Side-chain changes in a nanobody against a putative gamma-glutamylcyclotransferase

A tryptophan on a helix near the C-terminus marks this site on the target, a putative gamma-glutamylcyclotransferase from Actinomycetes. Other aromatic residues lie nearby, along with a few charged ones. All structures and binding outcomes described here are computed, and none has been measured.

Target: MSSSTSNLAATESGFSGRLGVLSSPPEPLFTYGTLMFPEVLQALLGRVPVSVEASVEGWRAVAIPDVSYPALVPGPGVARGRVLLDLRREDWPILDAYENTIYDLRPLDVTPTEHRAVAYVCPTSDGLTDVDWDRERFAAEELADFAPRCARWRELAFP

Starting nanobody: QVQLVESGGGLVQAGGSLRLSCAASGIIFSISHTGWYRQAPGKERELVAGIFFGSGIIYYADSVKGRFTISRDNAKNTVYLQMNSLKPEDTAVYYCAALSSSSNLEPYWGQGTQVTVSS

This is the structural model for those sequences.
Amino acid sequence: MSSSTSNLAATESGFSGRLGVLSSPPEPLFTYGTLMFPEVLQALLGRVPVSVEASVEGWRAVAIPDVSYPALVPGPGVARGRVLLDLRREDWPILDAYENTIYDLRPLDVTPTEHRAVAYVCPTSDGLTDVDWDRERFAAEELADFAPRCARWRELAFP
Amino acid sequence: QVQLVESGGGLVQAGGSLRLSCAASGIIFSISHTGWYRQAPGKERELVAGIFFGSGIIYYADSVKGRFTISRDNAKNTVYLQMNSLKPEDTAVYYCAALSSSSNLEPYWGQGTQVTVSS
């Protein structure tokens, strides 16, 4: 365990704050936005966790005005993404600090998995668009600049 | 926009104490953590102490553990760094920084406050 990782670990077997909703062991994380991309995961965690394709019915990943990442909100249809299967306890504080502070962490029933995963969801649609987030455009046009910014953020936040 | 204003620096003898303050104003809801960084002449800026608002985790650099204490006053939107048992090697410009979550990956920096510890 790296010295920077040990400085970030929770003090007890359970997590605190928003992470307090997690079971023991923690549920896998459903990703629908920037965390689907190996380049971002590598920048934040120093590795790429094992993942599988998944979806959630009754949710949408929508574009947010003036930013390059999406929000997950209730809505008609299916949100497609990936479930991260082998997250370590030390990964969670990093991912939680990375995720928007206004999001809730909630269990969702993902398909085709038999287990509930958790996801960071936006508790309100206020200030969001009604436009689906374009993951292919993000990958083609923004990811190359976005991933290095994640790495700088990571180094500043969790040396 | 977030504005950060540091205060509390100065000249102190070795073994003495100082308390730094970082007052934040503006749109502070997006901030995931606030930290104190320092930069000594000829060295790179380093994280000294930080508070992660979501998890509540507090970080200290090994060189300051047991001597420095970070705390915050939510009512005043202010983060403090209590620096005790100061050593000449603590001499640096101390910067407060606020880091946003994924909504803005670029940090907001204060202008810095000088701390000088004489032997």

Residues are numbered sequentially along each chain, with no antibody scheme. Every change is to the nanobody, and each candidate is built on and compared with the template, the best design up to that point.

The first candidate, S32L in CDR1, is predicted to bind more weakly. The serine rests against target A97, whereas with leucine the complex cannot be modelled reliably. There may be too little room for a branched side chain. The starting design remains the template.

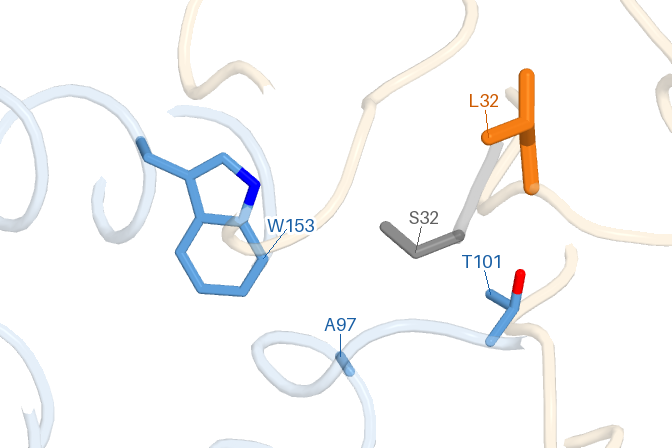
S32L beside target A97, T101 and W153, with the old side chain gray, the new one orange and target residues blue. Each close-up shows one of several predicted models, with close polar atoms joined by dashes; the text follows the consensus of the predictions, so the two can differ.

L105F in CDR3 leaves predicted affinity about the same. The leucine lies against target Y98, F146, R149, C150 and W153, a largely aromatic patch. Phenylalanine keeps most of these partners, trading C150 for Y69, but the nanobody shifts. Its S101 and N104 gain hydrogen bonds to the target, while S100 and S102 lose theirs to W153 and Y98. Gains and losses appear to cancel, and leucine stays.

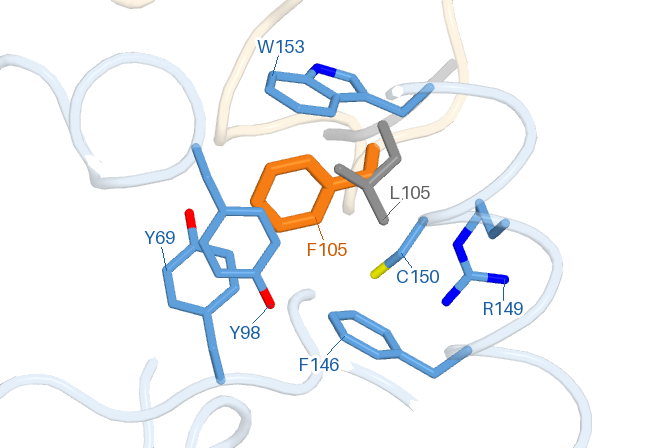
L105F among target Y69, Y98, F146, R149, C150 and W153.

S32Y with S103L underperforms in silico. These serines touch target A97 and Y69, respectively, and with both enlarged no dependable binding mode emerges. Crowding at position 32 would fit the S32L result, but either change could be responsible. Neither is kept.

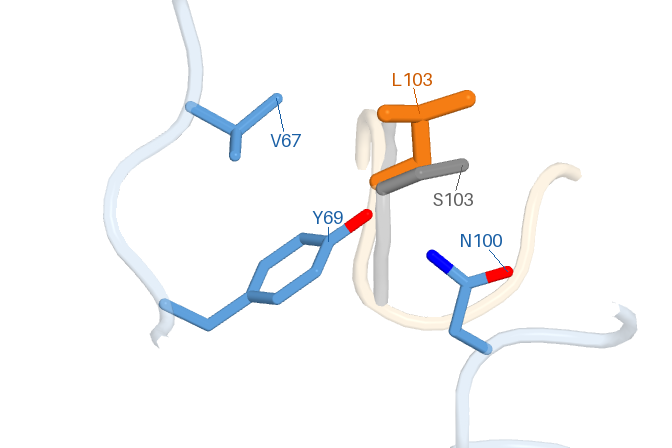
S103L near target V67, Y69 and N100.

With S102K in CDR3, predicted affinity rises. Lysine preserves the serine's contact and backbone-to-backbone hydrogen bond with target Y98, and it also reaches Y69 and forms a salt bridge with E99. Its hydrocarbon stem can lie along aromatic rings while its charged tip meets the carboxylate, which probably outweighs the contact lost between nanobody F52 and target A157. This candidate becomes the template.

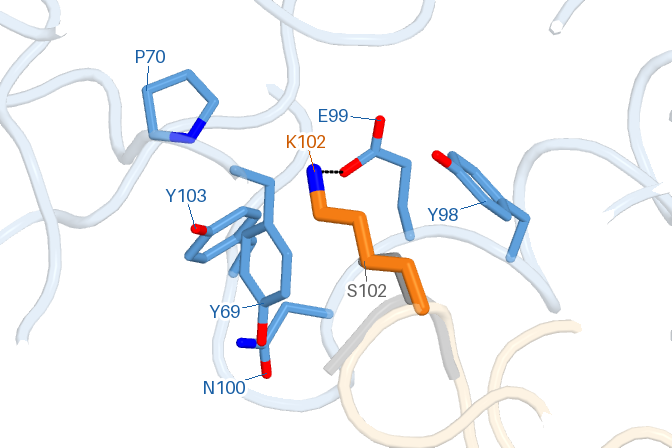
S102K with target Y69, P70, Y98, E99, N100 and Y103.

Combining L99Y and K102W lowers predicted affinity sharply. In the template, L99 touches target A157 and K102 pairs with E99; the candidate has no credible placement on the target. Tryptophan cannot form the salt bridge and both rings add bulk, but their effects cannot be separated. The pair is discarded.

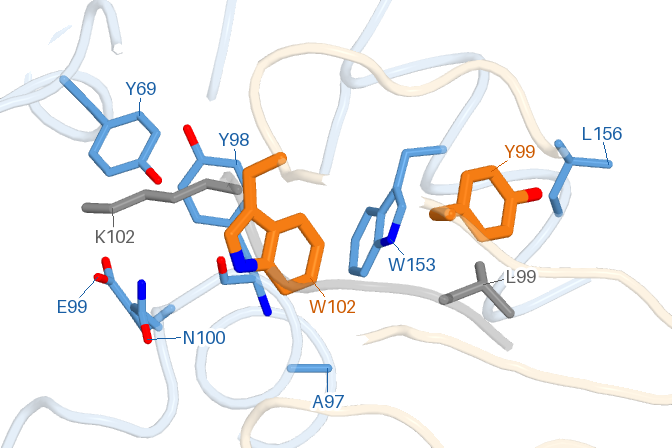
K102W and L99Y near target Y69, A97, Y98, E99, N100, W153 and L156.

G56K with L105A is predicted to bind far more weakly and is also dropped. G56 in CDR2 only grazes target L8 and S16, while L105 sits in the aromatic patch. The modelled complex is now too uncertain to interpret. Alanine would leave much of that patch uncovered, although the lysine may also interfere.

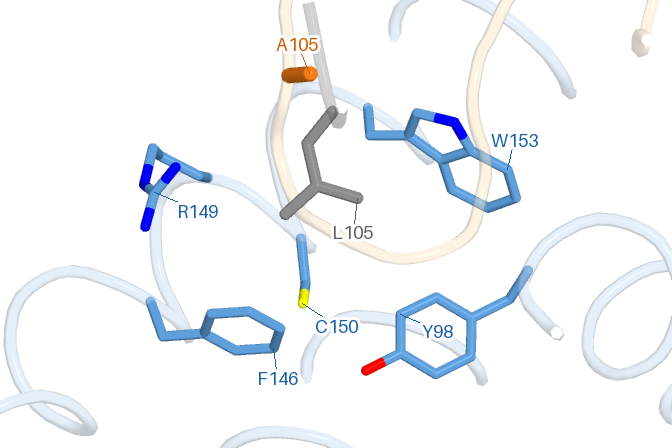
L105A, overlaid on the earlier design's pose, with target Y98, F146, R149, C150 and W153.

L105N alone underperforms in silico by a wide margin. Of the leucine's target partners, asparagine retains only R149. The nanobody shifts toward new contacts with target N100, and its S100 loses the hydrogen bond to W153. Its S32, which in this template both touches A97 and hydrogen-bonds to that residue's backbone, loses both interactions. Since asparagine is close to leucine in size and phenylalanine is tolerated, the patch seems to require a nonpolar partner. The template is unchanged.

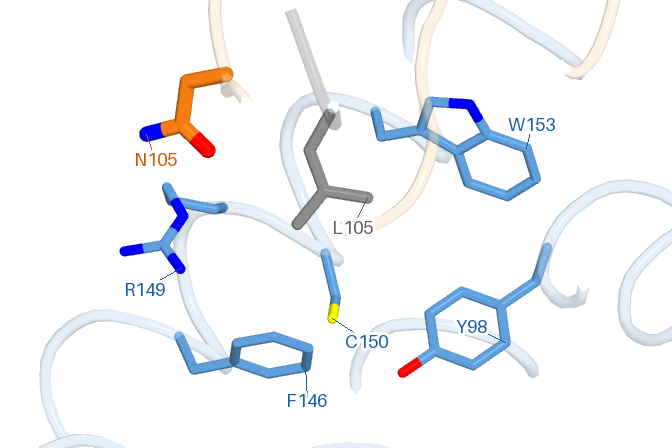
L105N among target Y98, F146, R149, C150 and W153.

Predicted affinity falls steeply for S32I with L105Q. Neither new residue keeps a consistent hold on the target, so the links to A97 and the aromatic patch disappear. The nanobody moves, gaining contacts at target L156 and A157 but losing backbone hydrogen bonds to T101, R18 and S16. Both changes resemble earlier unfavorable ones, and neither is retained.

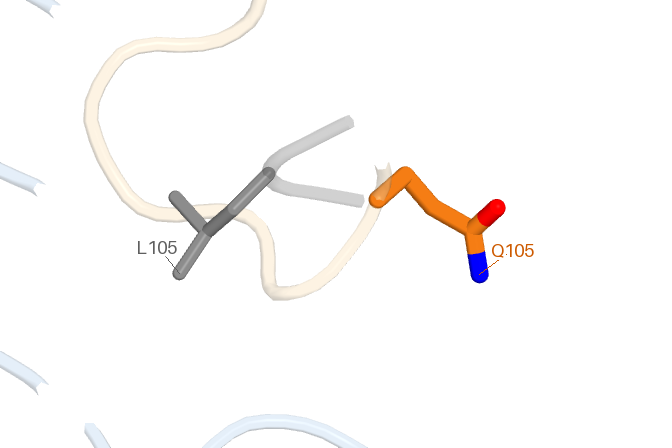
L105Q, with the old nanobody overlaid on the new pose and no target residue near enough to draw.

The candidate carrying S32A and K102S is predicted to bind much more weakly. It gives up the hydroxyl that bonds to target A97 and the charge that pairs with E99, and it cannot be positioned with confidence. Because K102S restores the original residue, this is simply the starting design with S32A. That design does form a defined complex, which suggests that the serine's hydroxyl matters as well as its small size. The template stands.

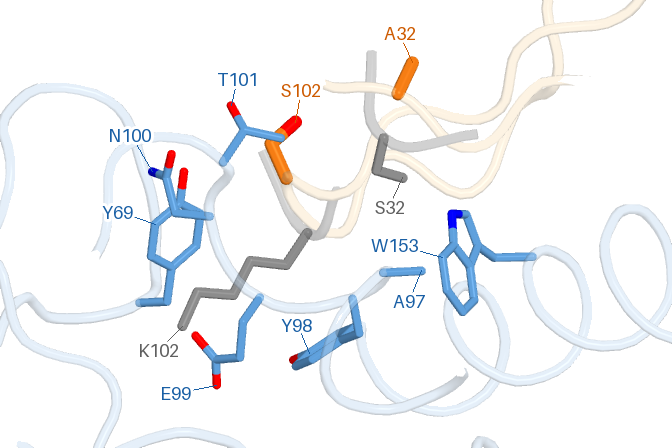
K102S and S32A, overlaid on the earlier design's pose, with target Y69, A97, Y98, E99, N100, T101 and W153.

G54S with N104S outperforms the template in silico. In CDR2, S54 keeps the glycine's backbone hydrogen bond with target R18 and adds a side chain that rests against the arginine. In CDR3, S104 brushes target R149, where asparagine had no lasting contact. Either small polar residue could account for the gain, and both are carried forward.

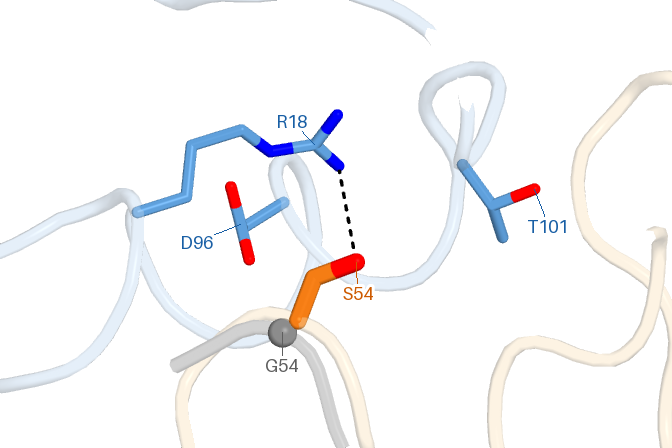
G54S beside target R18, D96 and T101.

H33M with S100I is predicted to bind far more tightly. The contacts do not explain why. M33 touches target A157 more lightly than the histidine does, I100 keeps the serine's backbone hydrogen bond to W153, and nanobody S32 loses its packing against A97 while keeping its hydrogen bond. The more hydrophobic side chains might support the nanobody's own loops, but this is conjecture. The pair enters the template.

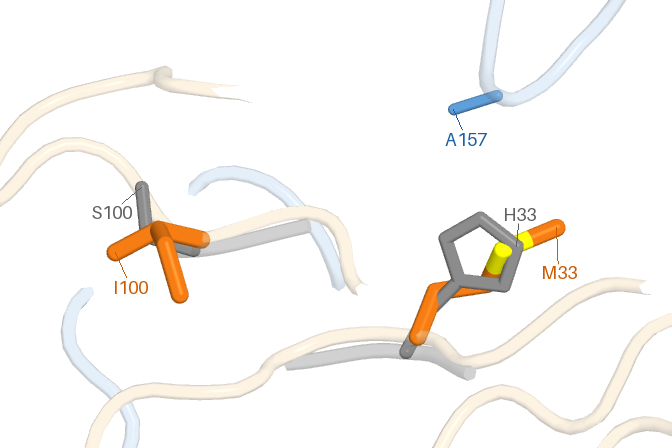
S100I and H33M, with target A157.

L99R brings a large drop in predicted affinity. The leucine lies against target L156 and A157, and with arginine no convincing complex forms. A long, charged side chain is probably a poor match for this compact nonpolar surface, so leucine is retained.

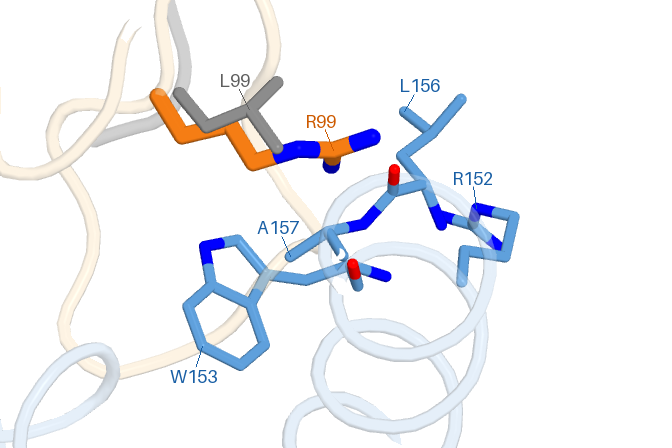
L99R, overlaid on the earlier design's pose, with target R152, W153, L156 and A157.

S32G with S54P falls far below the template in silico. Glycine loses the hydrogen bond to target A97. Proline, which has neither a hydroxyl nor a backbone NH, loses the backbone bond, side-chain bond and packing that S54 makes with target R18 in this template. Nanobody F29 also lets go of T101. New contacts elsewhere, including one from K102 to target Y103, evidently do not compensate, and both serines stay.

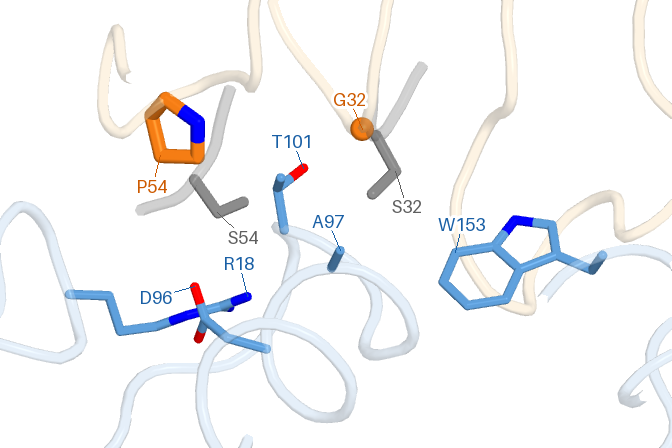
S54P and S32G near target R18, D96, A97, T101 and W153.

For K102R with P107K, predicted affinity falls markedly. In the template, K102 engages target Y69, Y98 and E99, and P107 lies against L156; the candidate's placement is unresolved. Arginine keeps the positive charge, so its different shape or the loss of the compact, nonpolar proline may be at fault. Neither change is adopted.

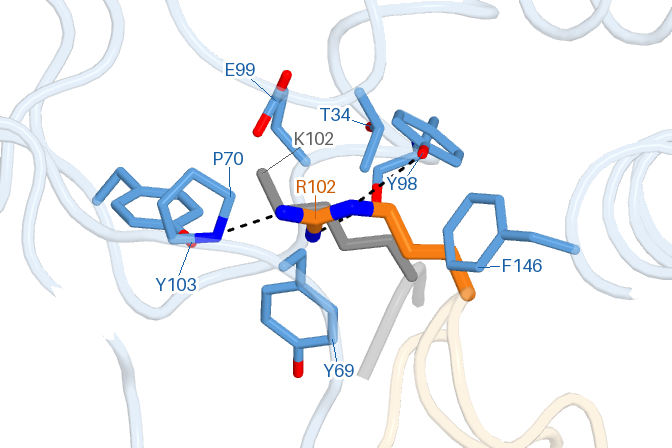
K102R with target T34, Y69, P70, Y98, E99, Y103 and F146.

G56W with K102E is predicted to bind far more weakly and is set aside. No trustworthy complex is obtained. Glutamate would put a negative charge beside target E99 in place of the salt bridge, and tryptophan adds bulk where glycine only skims target L8 and S16. Either could disrupt the interface.

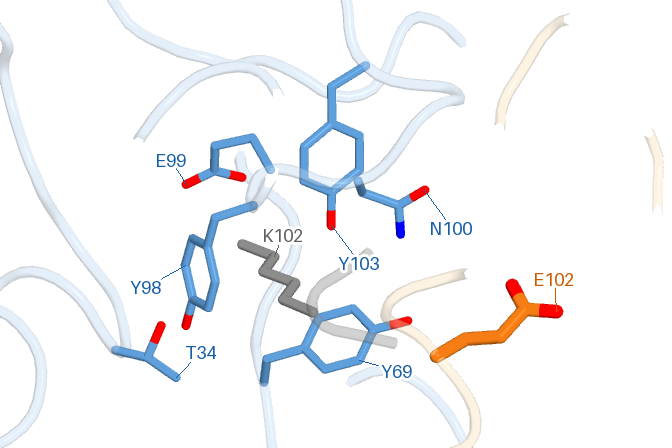
K102E, overlaid on the earlier design's pose, with target T34, Y69, Y98, E99, N100 and Y103.

The best design overall carries H33M, G54S, S100I, S102K and N104S. It far outperforms the starting nanobody in silico, and its interface is modelled with confidence.

Final nanobody: QVQLVESGGGLVQAGGSLRLSCAASGIIFSISMTGWYRQAPGKERELVAGIFFSSGIIYYADSVKGRFTISRDNAKNTVYLQMNSLKPEDTAVYYCAALISKSSLEPYWGQGTQVTVSS

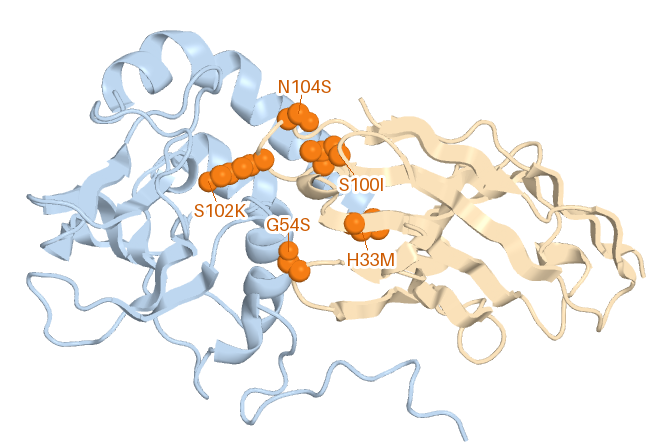
The whole final complex, with the target pale blue, the nanobody pale orange and side chains that differ from the start as orange spheres.

The predictions favor a binder whose CDR3 covers the target's nonpolar surface. Position 105 needs a sizeable hydrophobic side chain, leucine or phenylalanine, against target Y98, F146 and W153. Nanobody L99 and P107 cover target L156, with framework Y37 and W109 alongside. Lysine is favored at 102, where it lies along target Y69 and Y98 and pairs with E99. Serine suits position 32, bonding to the target's A97 backbone. Serines at 54 and 104, next to target R18 and R149, are favored as a pair, as are M33 and I100.

The predictions argue against replacing S32, making position 105 polar or placing arginine at 99. Bulky residues at 56, proline at 54, lysine at 107 and other residues in place of K102 also warrant caution, although these appear only in combination with a second change.